The binder covers a mostly helical surface of RusA, a crossover junction endodeoxyribonuclease from Nocardiaceae. The helices and their neighboring loops present a mix of nonpolar and charged side chains.

Target sequence: MTRIDLPWTRPPLSMNDRGFTRGAALAKARIVREVRQTTHTLATAARLPRGVAHVTVQLHYRPRDNGRRDTDNLVATLKPICDALAAGTAKHPGYGMVPDDIPRWMAKPEPIIHPPAAKGLPGALWLEVTWKD

The starting design is a helical minibinder of 64 residues: SFAEAESRLGKAIVFDEPNYARKVFREYGVSEETIDSAIEFQRETDDVEAVIDVYMSAVKKANQ

Co-folded model of the target and the binder:
Amino acid sequence: MTRIDLPWTRPPLSMNDRGFTRGAALAKARIVREVRQTTHTLATAARLPRGVAHVTVQLHYRPRDNGRRDTDNLVATLKPICDALAAGTAKHPGYGMVPDDIPRWMAKPEPIIHPPAAKGLPGALWLEVTWKD
Amino acid sequence: SFAEAESRLGKAIVFDEPNYARKVFREYGVSEETIDSAIEFQRETDDVEAVIDVYMSAVKKANQ
């Protein structure tokens, strides 16, 4: 098992159905690309294994305060993270822990939302990556 | 509406959700042959704006 601290203090993506204009779609596509690239860089720095039999990607979020849970935003954030850890395609290559993000190769448990710290510490996002050789 | 279709299809493109895109296409009466062609274009193309244009062209043509 390896813990990977992510650079964001709140989920960088949202699933907002209203106002998903062409401009909003293009802006979100850039964020998705950034999440993929960041995940790939962090996986490389952590020296995660490639070509394993199975991987579990658990996303954790500790919000800054007792605000509303944002499970849909965490699911939206987890999608490109998992894409980046799989093999991807020639067009969008991934890190290559497993060939694909389907259940045979990858478990993507529901993200865990933690209570905020008592003193209102900044929010945090991290991964717990577990694999089976 | 076409604006609603564009919003839902744009979301499907950004998050790589082809099954959701197929559902939306079917709701707007797009043929399975056209749906398959559009999804294949999305898989082959790294230009989100071009994919949105292809998807919306398919929806609009089916509703002429």

All structures and binding changes described here are a computational model's predictions, not experimental observations. Each mutant is made from the running best and compared with it. At first that is the starting design, which the model cannot place on the target with confidence.

The first mutant combines G to L at position 10 with E to K at position 44, and is predicted to strengthen binding. The binder now takes up a defined position, with L10 in its first helix resting against target F20, R22 and A25. Binder K44 makes no lasting contact. The new nonpolar side chain is a plausible explanation, but the mutations are not tested separately. Both are carried forward.

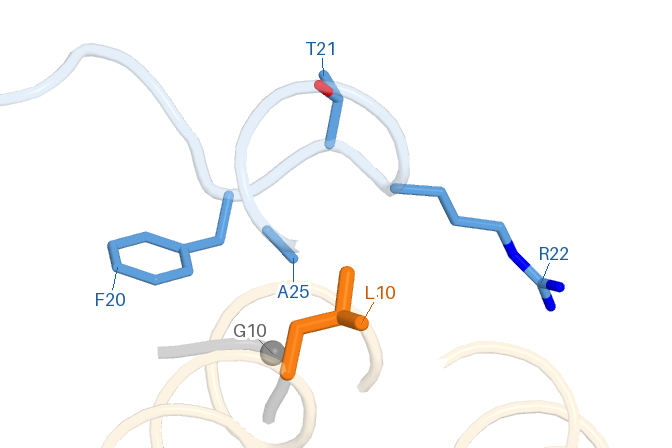
G to L at position 10 beside target F20, T21, R22 and A25, with the old residue gray, the new one orange and target residues blue. Dashes in these pictures mark polar contacts in a single prediction; the text goes by what most predictions agree on, which may be fewer bonds.

Changing V to L at position 48 is predicted to be harmful. Either side chain, in the binder's fourth helix, touches target L26. Elsewhere, however, binder E6 loses its salt bridge to target R22, and binder F15 leaves target F20. The longer leucine may nudge the binder out of place, and V48 stays.

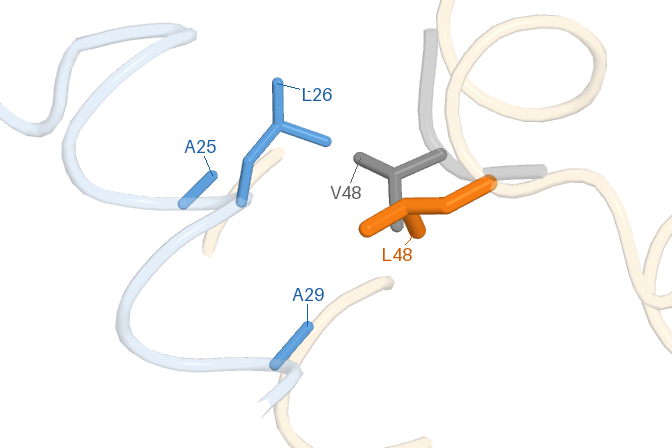
V to L at position 48, near target A25, L26 and A29.

E to H at position 17 is predicted to weaken binding. In a binder loop, glutamate lies against target K79 and forms a salt bridge with it, whereas the mostly neutral histidine finds no stable partner. Binder E6 and L10 also lose touch with target R22, although binder V48 gains target A29. The charge pair appears useful, and E17 is kept.

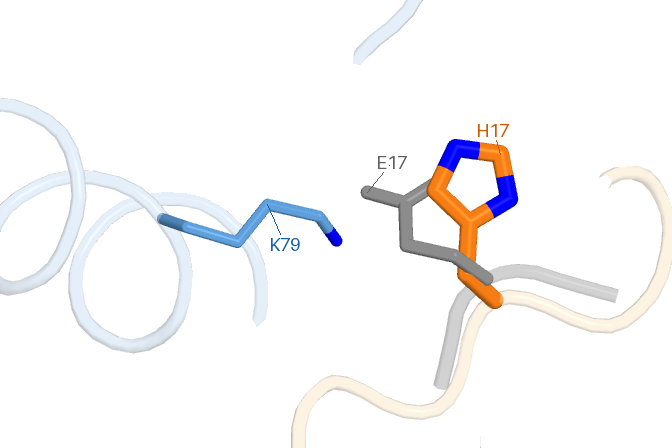
E to H at position 17, with target K79.

Weaker binding is predicted for L to F at position 10. The ring meets the same target residues as leucine, F20, R22 and A25, and binder E49 even gains a salt bridge to target R22. These contacts do not explain the decline, though a rigid ring may fit less comfortably. Leucine remains.

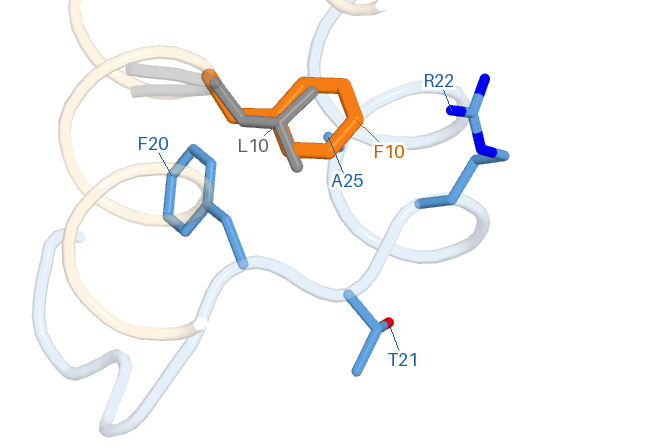
L to F at position 10, among target F20, T21, R22 and A25.

Pairing L to V at position 10 with V to T at position 48 is predicted to be very harmful. The old side chains cover target F20, R22, A25 and L26, but the mutant cannot be placed reliably. Shorter reach at one position and a polar hydroxyl at the other could each erode nonpolar packing. Neither mutation is kept.

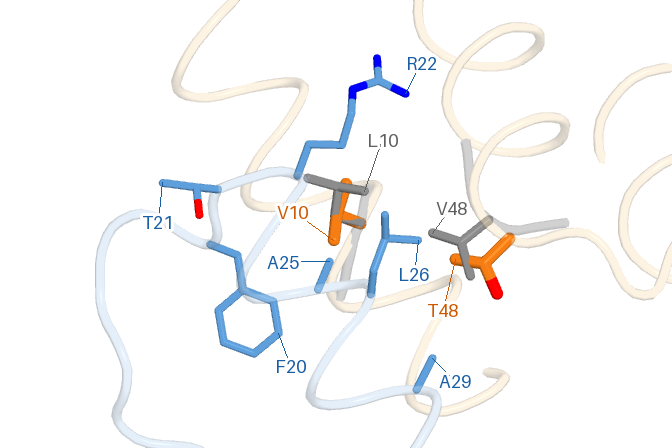
L to V at position 10 and V to T at position 48, with target F20, R22, A25 and L26.

I to M at position 52 is predicted to weaken binding greatly. Isoleucine, in the binder's fourth helix, leans on target R22, while methionine leaves the binding arrangement uncertain. A stiff, branched side chain may support this region better than a flexible one. The running best is unchanged.

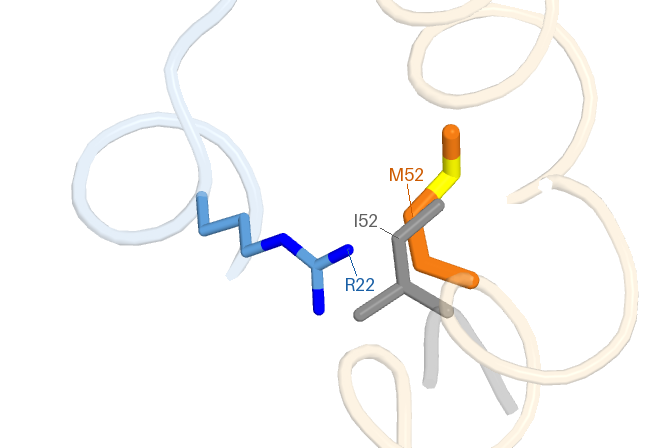
I to M at position 52, beside target R22.

In the loop before the binder's fourth helix, D to A at position 46 is predicted to be harmful. Both residues touch target K91, so packing alone gives no reason. Removing a negative charge near a lysine may be the cost, and the mutation is dropped.

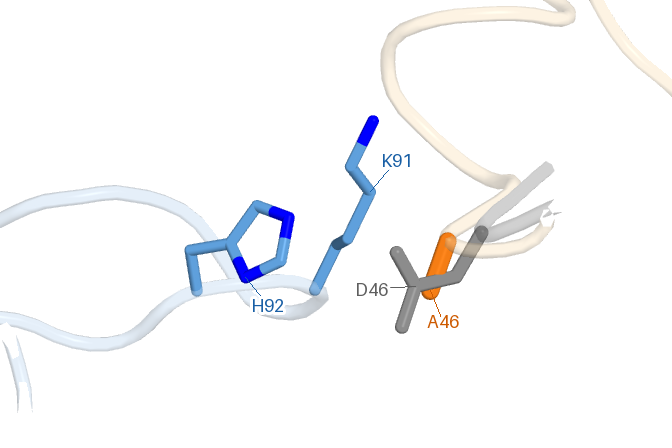
D to A at position 46, near target K91 and H92.

D to S at position 46 is also predicted to weaken binding. Aspartate sits against target K91, but with serine the model no longer settles on a placement. A small polar group seems unable to replace the carboxylate, so D46 stays.

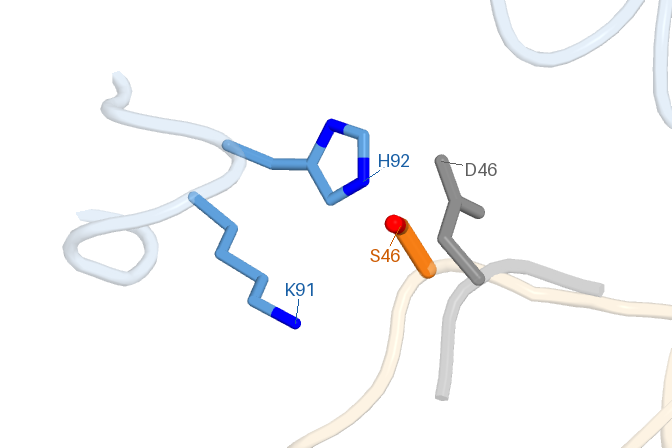
D to S at position 46, near target K91 and H92.

Q to F at position 42, in the binder's third helix, is predicted to be helpful. Both residues make a backbone hydrogen bond to target K91, and the ring adds no direct contact. Meanwhile, binder D46 gains a salt bridge to target R33, and binder F15 parts from target F20. The benefit may be indirect, perhaps through the positioning of the nearby loop. This mutant becomes the running best.

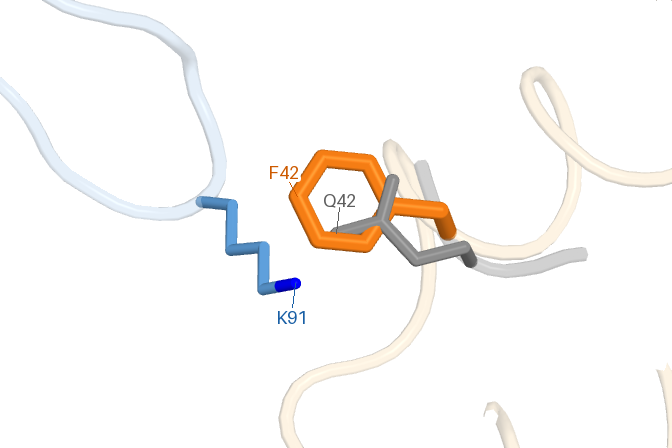
Q to F at position 42, with target K91.

Changing V to W at position 14 is predicted to weaken binding sharply. Valine, in the binder's first helix, nestles among target F20, A25, K28 and A29. With tryptophan there is no dependable placement, probably because the large ring cannot fit this enclosed space. V14 is retained.

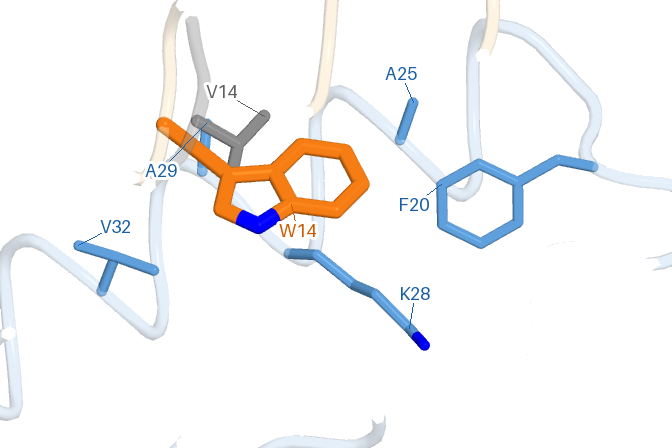
V to W at position 14, among target F20, A25, K28, A29 and V32.

E to L at position 49 is predicted to strengthen binding greatly. From the binder's fourth helix, glutamate touches target L26, while leucine lies against both L26 and R22 of the target. An acid might seem the natural neighbor for arginine, but arginine also has a hydrocarbon stem. Leucine probably covers that stem and the target's leucine without the cost of burying a charge. L49 joins the running best.

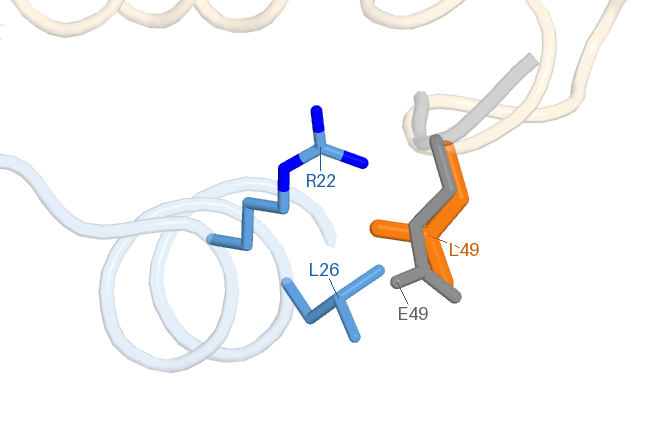
E to L at position 49, beside target R22 and L26.

Together, V to S at position 14 and E to K at position 17 are predicted to be very harmful. Serine still touches target F20 and K28 and adds a backbone hydrogen bond to the latter, but loses target A25 and A29. Lysine gives up the salt bridge to target K79 and only grazes target M15. Binder F15 gains target K28 while losing target V32 and its backbone hydrogen bond to K79. Reduced packing and charge reversal may both contribute, and the mutant is discarded.

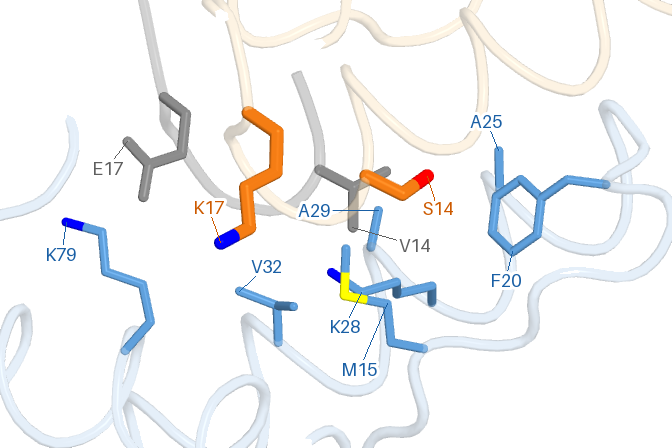
V to S at position 14 and E to K at position 17, with target M15, F20, A25, K28, A29 and K79.

The mutant with S to R at position 37 and F to H at position 42 is predicted to weaken binding. Position 37, in the binder's third helix, has no consistent target contact before or after. Histidine keeps the backbone hydrogen bond to target K91 and adds a further hydrogen bond to it, but binder E17 loses its salt bridge to target K79. That loss may outweigh the gain. Neither mutation can be singled out, and neither is kept.

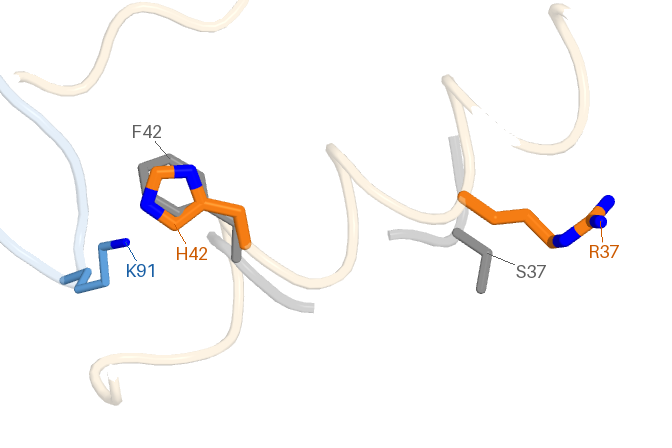
F to H at position 42 and S to R at position 37, with target K91.

Much weaker binding is predicted for D to Q at position 46. Packing against target K91 gives way to a hydrogen bond with its backbone. Farther away, binder K11 leaves target M15, and the salt bridge from binder E17 to target K79 breaks. Alanine, serine and glutamine all lack aspartate's charge, which suggests that it matters here, although loop shape may matter too. D46 remains.

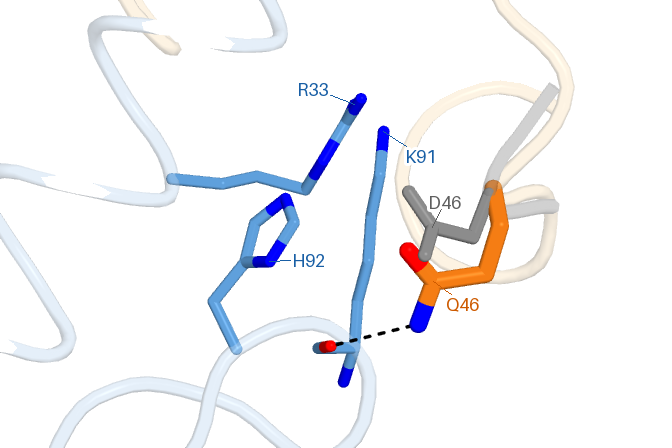
D to Q at position 46, near target R33, K91 and H92.

Combining F to K at position 15 with V to Y at position 48 is predicted to weaken binding severely. Phenylalanine, in the binder's first helix, contacts target M15, V32 and A76 and makes a backbone hydrogen bond to target K79. Lysine holds none of these, and tyrosine meets target A29 instead of L26. The whole binder shifts, separating its K11, V14 and E17 from target M15, F20 and K79, respectively. Either a charge in a nonpolar site or the extra bulk could be responsible, and both mutations are dropped.

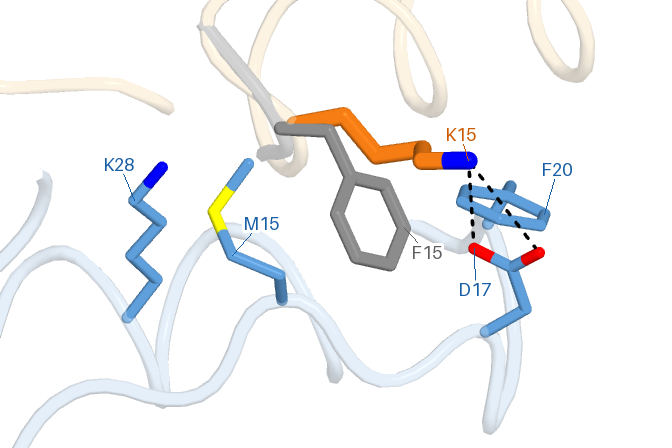
F to K at position 15, with the old binder laid onto the new pose near target M15, D17, F20 and K28.

K to L at position 11, in the binder's first helix, is predicted to be harmful. Lysine spans target M15 and F20, whereas leucine reaches only F20. Binder F15 gains contacts with target K28 and K79, apparently without making up the difference. Lysine's long carbon chain seems useful for packing here, so it stays.

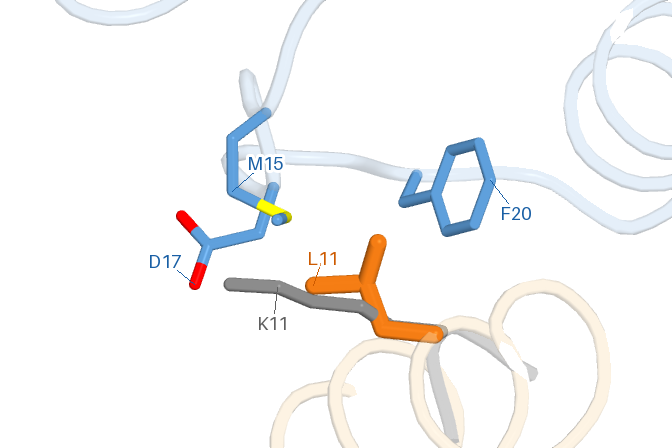
K to L at position 11, beside target M15, D17 and F20.

The best design overall carries G to L at position 10, Q to F at position 42, E to K at position 44 and E to L at position 49. It has a confidently modelled interface and is predicted to bind far more strongly than the starting design.

Final sequence: SFAEAESRLLKAIVFDEPNYARKVFREYGVSEETIDSAIEFFRKTDDVLAVIDVYMSAVKKANQ

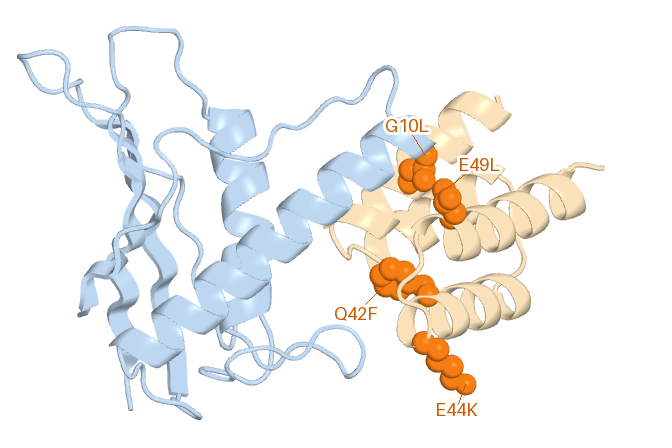
The final complex, with the target pale blue, the binder pale orange and side chains that differ from the start as orange spheres.

For this target, the predictions favor closely fitted nonpolar contacts from the binder's first and fourth helices. In the first, L10 and a compact V14 cover the area around target F20 and A25, a long K11 reaches target M15, and an aromatic F15 meets target M15, V32 and A76. In the fourth, V48 and L49 cover target L26, with L49 also lying against target R22. Isoleucine is preferred to methionine at binder position 52.

Around this core, the predictions favor acidic side chains near the target's positive charges: binder E6 and D53 at target R22, binder E17 at target K79, and binder D46 at target K91. Binder F42 and T45 add backbone hydrogen bonds to that same K91, with phenylalanine preferred to glutamine at position 42. They disfavor removing the acid at binder position 17 or 46, enlarging the side chains at 10, 14 or 48, and combinations that put polar or charged groups into the nonpolar core.